# Tuning a nanobody against a DUF411 domain-containing protein

A glutamate sits on a strand of our target, a DUF411 domain-containing protein, offering its negative charge beside a largely nonpolar stretch of methionine, proline and tyrosine. This is where our binder, a nanobody, is modelled to sit. All the structures and binding effects here are computed predictions, and experiments might show something different.

The target sequence: MSTPIRTLAALALTTALAFHPALAEQLDRLVVHKSPTCGCCGKWIDHMEANGFAVTPIDVADLGRIKREHDIWPAYRSCHTAVGEQTGYIFEGHVPARIVARFLADPPADAKGLSVPAMPVGSPGMEVGDKFMPYEVLLLQKDGGSRVYARIDSPDDQY

The starting nanobody: EVQLVESGGGVVQPGGSLRLSCAASGFTVRYYPMYWYRQAAGIERELIASIFISGSTYYVKSVKGRFTISRDNSENTMYLQMNSLRAEDTGLYYCATTIFDEEGNDMVTHWGQGTLVTVSS

Predicted starting complex, target first:
Amino acid sequence: MSTPIRTLAALALTTALAFHPALAEQLDRLVVHKSPTCGCCGKWIDHMEANGFAVTPIDVADLGRIKREHDIWPAYRSCHTAVGEQTGYIFEGHVPARIVARFLADPPADAKGLSVPAMPVGSPGMEVGDKFMPYEVLLLQKDGGSRVYARIDSPDDQY
Amino acid sequence: EVQLVESGGGVVQPGGSLRLSCAASGFTVRYYPMYWYRQAAGIERELIASIFISGSTYYVKSVKGRFTISRDNSENTMYLQMNSLRAEDTGLYYCATTIFDEEGNDMVTHWGQGTLVTVSS
């Protein structure tokens, strides 16, 4: 009677307390640089907020400067540039919130962020009826290159 | 200045083949997603095929298995190989791309002038 009860009680209490740290850093605050008149940028911000992200929008006159400061090559550019306030990760364009969350949960070591180049019709914030333009989400690499992170072939792939 | 010029359209019998070309200037085709659209009379222009930056491709159901999009980076040209052509494939075929302008402020969709494909018996 002297040994099994003490061991079981100690392990049970220790195990029950071990899960609490994982909740603190689920969603980074996004600082979103955009032009003052960008309607699709505002709709993307709404999408991100509806999916649990905190957003700080910043209207800028020279959005190109922001993209150059983060070494976002012209082929990867879109209408807005979001930067994770704590992590510094870049989210260029209409990246689905689900994909941003997946990236932040396990960021590849070579990554500086994600991009959806241009403004594909049907991406979050670019909805036009039932129209949909398949697109890729690119992983932006620290060395300036890219690789495919996700493929979005239908609206359902975004959620 | 971005320009896209389609060629290779013509008249072909059902079951026949055509190869369309889209010669590009003012940008490098390797680094941008590119698209083929078609427009039948009285219908809105519809996307039919895409080639992404990665080189991967997408086709709508009505052309999948019959059409192949590709690009030749050395010629700065995109292609559409169209096999097993049907009367319903008749229309104007456009290539397109979307590029962020050099001043860094706007995304612009660039279109070619179109090339006509007629599939007739």

At the outset, the binder's CDR2 loop hydrogen-bonds to that glutamate, target Glu136, and covers Pro134. CDR1 reaches target Ala75 and Met133, while CDR3 lies against target Lys67, Arg77 and Met119. We build each variant on the best design so far, the reference, and compare the two.

## Ile53Pro + Phe100Asp

Ile53Pro + Phe100Asp is predicted to impair binding severely. In the reference, binder Ile53 rests on target Pro117, and binder Phe100 lies against target Lys67, Arg77 and Ser78. The variant cannot be placed reliably, so its contacts are unknown. Proline restricts the backbone and aspartate removes a broad nonpolar face; either could be responsible.

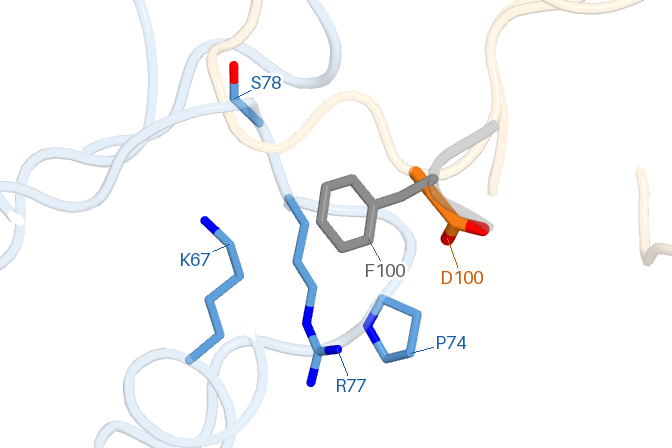
Phe100Asp, laid onto the earlier design's pose, with the old side chain in gray, the new in orange, and target Lys67, Pro74, Arg77 and Ser78 in blue. In every panel, a dashed line is a polar contact in that particular model; the text counts only contacts that most of the models share.

## Ser54Asp + Tyr58Ala

With Ser54Asp + Tyr58Ala, predicted affinity decreases sharply. Binder Ser54 normally hydrogen-bonds to target Glu136, and binder Tyr58 covers target Pro134. No dependable arrangement emerges for the variant. Aspartate may repel the glutamate, while alanine gives up a ring well suited to lying against proline.

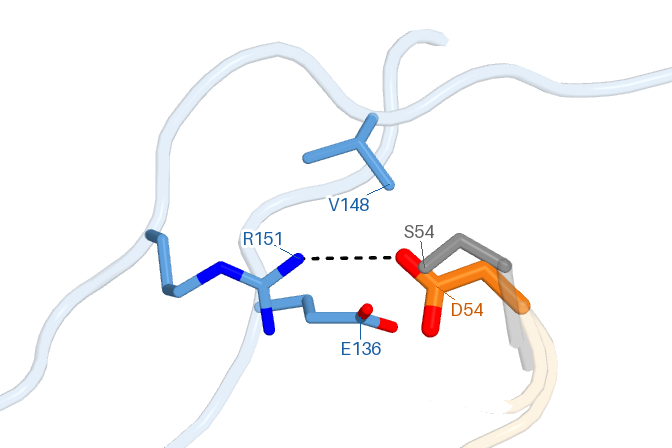
Ser54Asp beside target Glu136, Val148 and Arg151.

## Ser54Lys + Phe100Gln

Ser54Lys + Phe100Gln leaves predicted binding about the same. Binder Lys54 trades the bond to target Glu136 for one to the backbone of Ser146, and touches Val148. Binder Gln100 loses target Ser78 but stays against Lys67 and Arg77, hydrogen-bonding to the arginine. A backbone hydrogen bond also joins binder Gly104 to target Gly64. Gains may be balancing losses, and we keep the starting design.

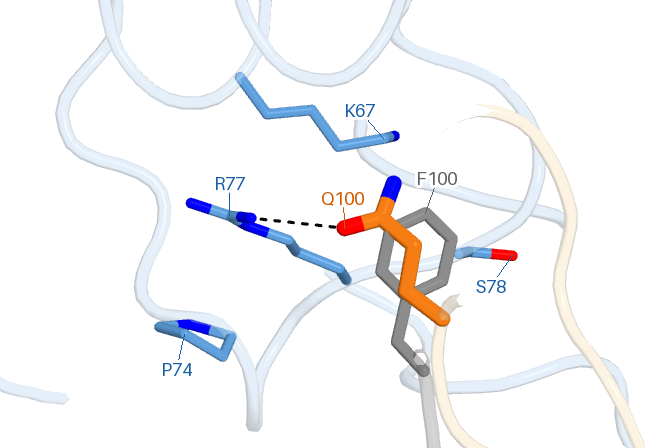
Phe100Gln among target Lys67, Pro74, Arg77 and Ser78.

## Tyr58Lys + Phe100Ile

After Tyr58Lys + Phe100Ile, the modelled interaction gets much weaker. The binder gives up the aromatic rings that lie on target Pro134 and against target Lys67 and Arg77, and its placement becomes uncertain. Losing flat packing surfaces is a plausible cause, although we cannot divide the blame.

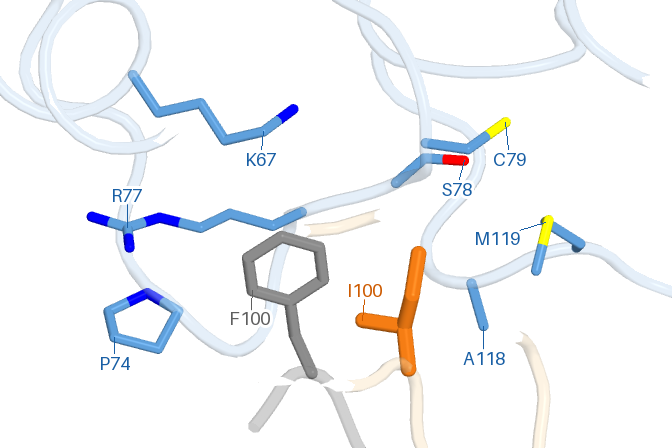
Phe100Ile with target residues including Lys67, Arg77, Ser78 and Met119.

## Pro33Glu + Thr109Asp

Pro33Glu + Thr109Asp is predicted to improve binding. Neither original residue has a lasting contact with the target. Afterward, binder Glu33 in CDR1 only grazes target Pro117, and binder Asp109 in CDR3 still has no steady partner. Elsewhere, binder Ile53 gains contact with target Tyr76. These contacts do little to explain the gain, which may be indirect. We carry both changes forward.

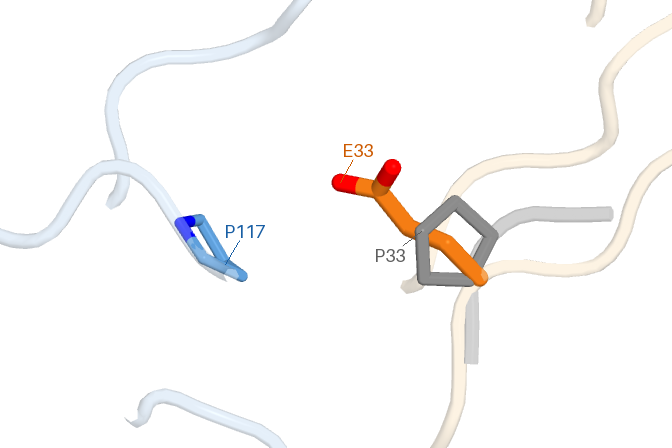
Pro33Glu near target Pro117.

## Tyr32Phe + Ser54Asp

Predicted affinity decreases steeply with Tyr32Phe + Ser54Asp. In the reference, binder Tyr32 touches target Ala75 and binder Ser54 bonds to target Glu136; the variant has no trustworthy binding position. Aspartate at 54 has now accompanied a large loss with different partner changes. That supports the idea of charge repulsion, without clearing the change at 32.

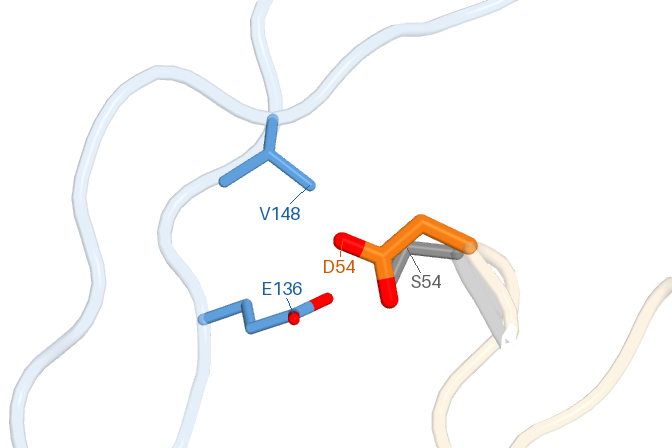
Ser54Asp, laid onto the earlier design's pose, with target Glu136 and Val148.

## Phe100Tyr + Met107Trp

Phe100Tyr + Met107Trp makes little difference to predicted binding. Binder Tyr100 keeps target Arg77 but loses Lys67 and Ser78. Binder Trp107 retains the methionine's contacts with target Ala118 and Met119 and adds Arg77. Salt bridges also appear from binder Glu102 to target Arg68 and Arg77. New contacts need not bring a net benefit, and neither change is kept.

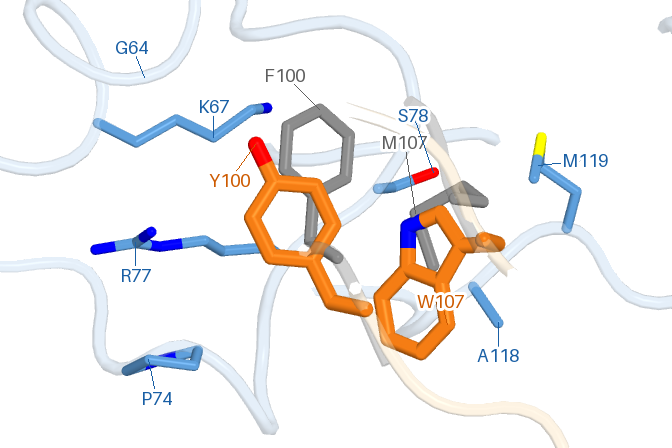
Phe100Tyr + Met107Trp with target residues including Lys67, Arg77, Ala118 and Met119.

## Ile53Tyr + Tyr58Met

Ile53Tyr + Tyr58Met makes the modelled interaction far weaker. Beforehand, binder Ile53 meets target Tyr76 and binder Tyr58 meets target Pro134; afterward, the complex is too uncertain to read. Tyrosine may be too bulky at 53, or flexible methionine may be a poor substitute for the ring at 58.

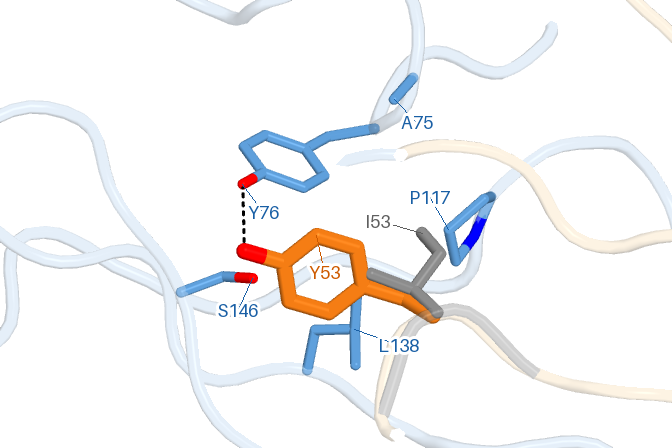
Ile53Tyr amid target Ala75, Tyr76, Pro117, Leu138 and Ser146.

## Ile53Val

With Ile53Val alone, predicted affinity increases greatly. Where isoleucine touches target Tyr76, valine nestles against Tyr76, Pro117 and Leu138. CDR3 adjusts too: binder Phe100 leaves target Ser78 and gains Leu63 and Gly64, and binder Glu102 also reaches target Gly64.

Notice that removing a carbon broadens the contact. Valine keeps the branched, nonpolar character, and its smaller size probably lets the binder settle more closely into this hydrophobic patch. This variant becomes the reference.

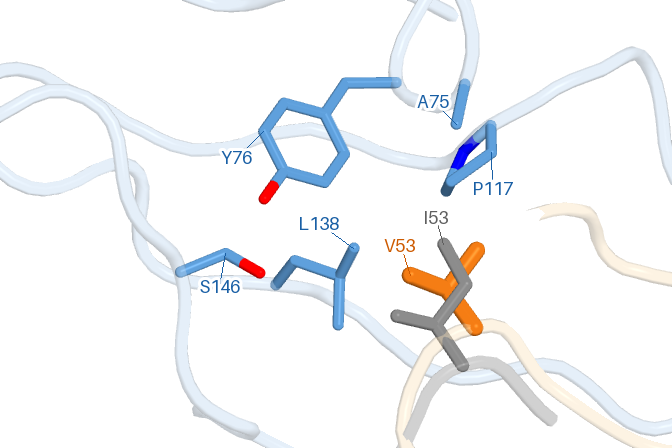
Ile53Val with target Ala75, Tyr76, Pro117, Leu138 and Ser146.

## Glu33Pro

Glu33Pro, which restores the starting residue, is predicted to impair binding greatly. The glutamate's light touch on target Pro117 becomes an equally light touch on Ala118. Farther away, binder Phe100 returns to target Ser78 and loses Leu63 and Gly64, and binder Glu102 loses target Gly64.

This single change shows that Glu33 matters in the current reference despite its scant contact, perhaps by influencing loop shape or how the binder sits. We keep the glutamate.

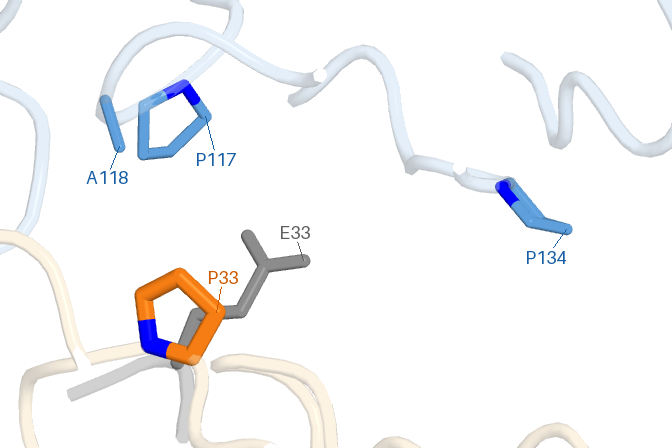
Glu33Pro near target Pro117, Ala118 and Pro134.

## Val53Arg + Phe100Glu

The modelled interaction gets much weaker with Val53Arg + Phe100Glu. Binder Arg53 touches and hydrogen-bonds to target Tyr76 but loses Pro117 and Leu138. Binder Glu100 forms a salt bridge with target Arg77 while giving up Leu63, Gly64 and Lys67. Meanwhile, binder Glu102 loses its bridges to target Arg68 and Arg77. The new polar bonds apparently cannot repay the lost packing and charge pairing.

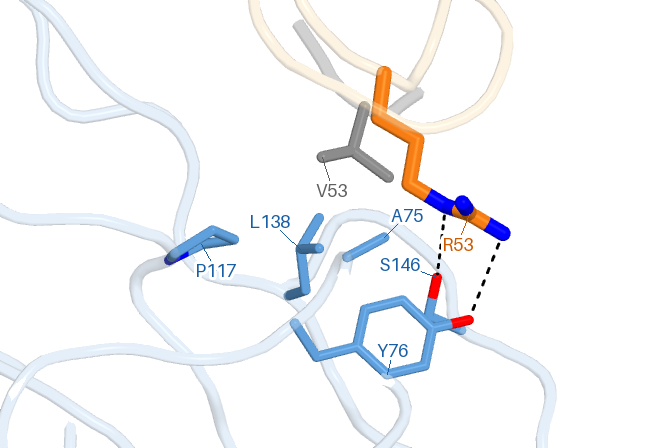
Val53Arg with target residues including Tyr76, Pro117 and Leu138.

## Tyr35Phe + Ser54Thr

Tyr35Phe + Ser54Thr brings a large decrease in predicted affinity. Locally, we see little reason: binder Phe35 still lies on target Met133, and binder Thr54 keeps the bond to target Glu136 while adding contact with Val148. However, binder Val53 loses target Leu138, and binder Phe100 loses target Leu63 and Gly64. Either the missing hydroxyl or the added methyl may shift the wider fit.

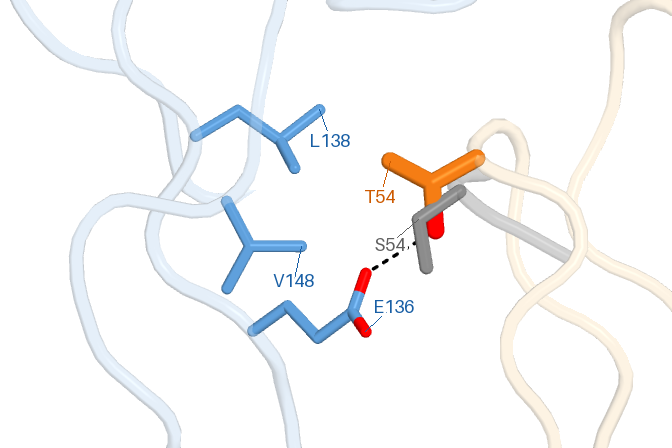
Ser54Thr beside target Glu136, Leu138 and Val148.

## Tyr32Ile + Asn105Tyr

Tyr32Ile + Asn105Tyr is predicted to impair binding heavily. Binder Ile32 keeps target Ala75 but no longer reaches Pro74. In the reference, binder Asn105 hydrogen-bonds to the target backbone at Val60, Ala61 and Leu63, whereas tyrosine merely leans on Ala61 and Asp62. A compact amide, able to donate and accept hydrogen bonds, suits exposed backbone. Its loss is a likely cost, though position 32 may contribute.

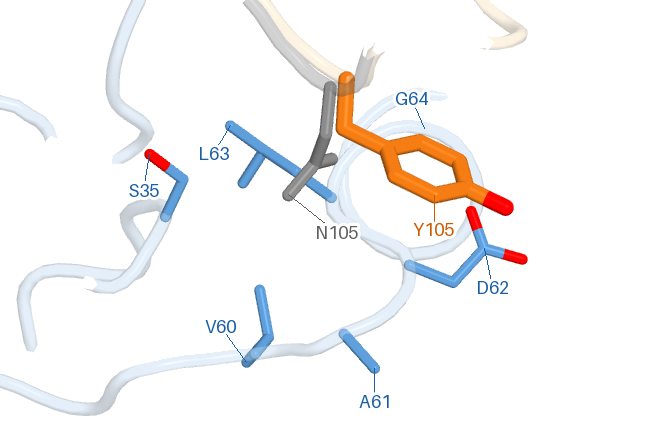
Asn105Tyr with target residues including Val60, Ala61, Asp62 and Leu63.

## Tyr35Met

On its own, Tyr35Met makes the modelled interaction much weaker. Binder Met35 still touches target Met133, but the binder's framework residue Leu47 no longer does. Binder Phe100 also loses target Leu63, and binder Glu102 loses target Gly64. Tyrosine may brace the surrounding interface. Since the Phe35 variant also fares poorly, the hydroxyl could matter along with the ring, although that variant includes another change.

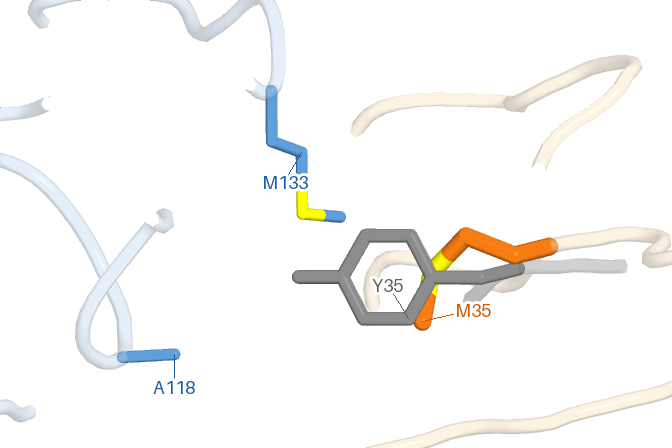
Tyr35Met next to target Ala118 and Met133.

## Gly104Leu + Asp106Gly

Predicted affinity increases with Gly104Leu + Asp106Gly. Binder position 104 has no persistent target contact before or after, and position 106 gives up a faint touch on target Cys79. Between them, binder Asn105 stops packing against target Leu63 but keeps its hydrogen bonds. The contacts do not explain the gain; moving a flexible glycine or removing a charge might ease CDR3 into its bound shape. Both changes enter the reference.

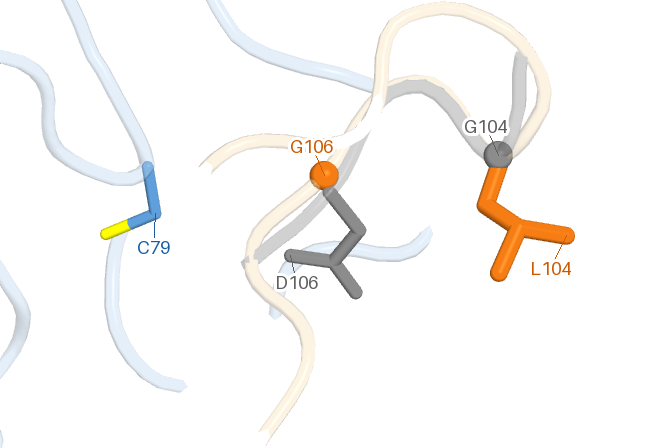
Gly104Leu + Asp106Gly with target Cys79.

## Tyr58Trp

Tyr58Trp leaves predicted affinity essentially unchanged. Tryptophan covers target Pro134, as tyrosine does. Recall that alanine, lysine and methionine here each appear in much poorer variants, albeit alongside other changes. Together, these results suggest that an aromatic face is what counts. The reference retains tyrosine.

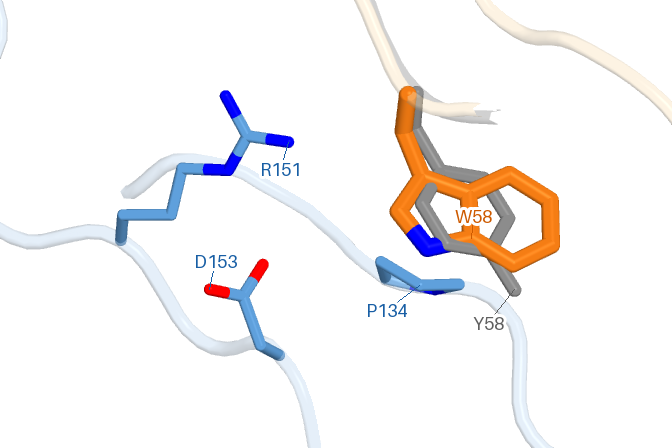
Tyr58Trp with target Pro134, Arg151 and Asp153.

## Tyr31Phe

With Tyr31Phe, the modelled interaction is about as strong as before. Either ring only brushes target Ala75, so the hydroxyl seems to contribute little. The reference stays as it is.

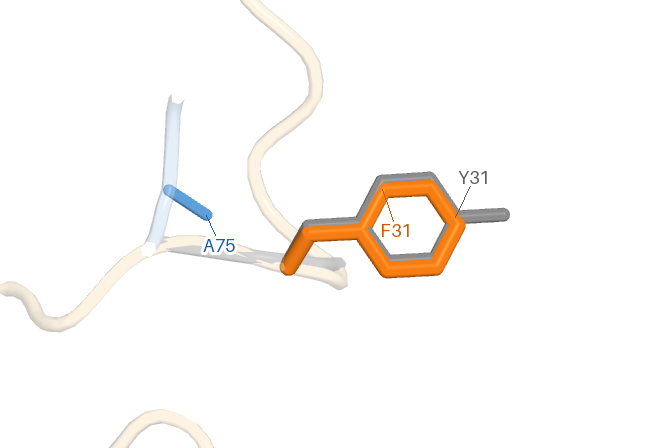
Tyr31Phe near target Ala75.

## Pro33Glu + Ile53Val + Gly104Leu + Asp106Gly + Thr109Asp

These retained changes give the best design overall. It is predicted to bind far better than the starting nanobody, and its interface is modelled with confidence.

The final sequence: EVQLVESGGGVVQPGGSLRLSCAASGFTVRYYEMYWYRQAAGIERELIASIFVSGSTYYVKSVKGRFTISRDNSENTMYLQMNSLRAEDTGLYYCATTIFDEELNGMVDHWGQGTLVTVSS

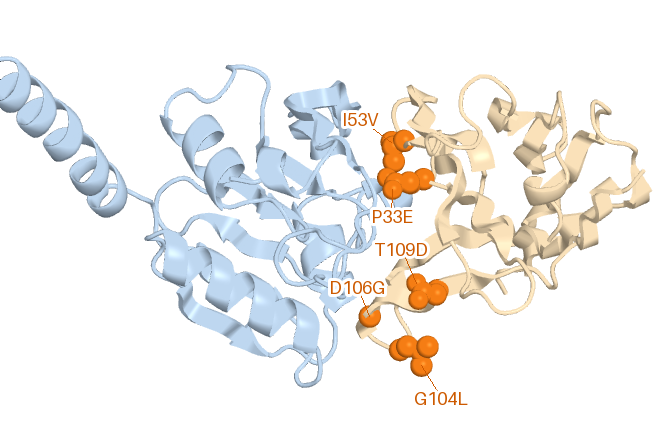
The whole final complex, with the target in pale blue, the binder in pale orange and the side chains that differ from the start as orange spheres.

So what does this target want? In CDR2, the predictions favor a small, branched, nonpolar side chain at 53, with valine fitting against target Tyr76, Pro117 and Leu138. They favor an aromatic ring at 58 over target Pro134, and serine at 54 facing target Glu136, though lysine is tolerated in one pairing. Binder Phe52 and Ser56 share this patch but remain untested, as does the salt bridge from framework Glu44 to target Lys131.

In CDR1, the predictions favor tyrosine at 35 against target Met133, and glutamate over proline at 33. In CDR3, the preferred design sets Phe100 against target Leu63, Gly64, Lys67 and Arg77, with glutamine and tyrosine tolerated there in paired changes. It also offers acidic Glu102 to the target's arginines, the amide of Asn105 to exposed target backbone, and nonpolar Met107 to target Ala118 and Met119.

The predictions argue directly against Pro33 and Met35 in the binder. From paired changes, and so less firmly, they also discourage proline or bulky residues at 53, acids at 54 or 100, nonaromatic residues at 58, and tyrosine at 105. Above all, they favor a close fit across the whole site, which a new hydrogen bond or salt bridge does not necessarily replace.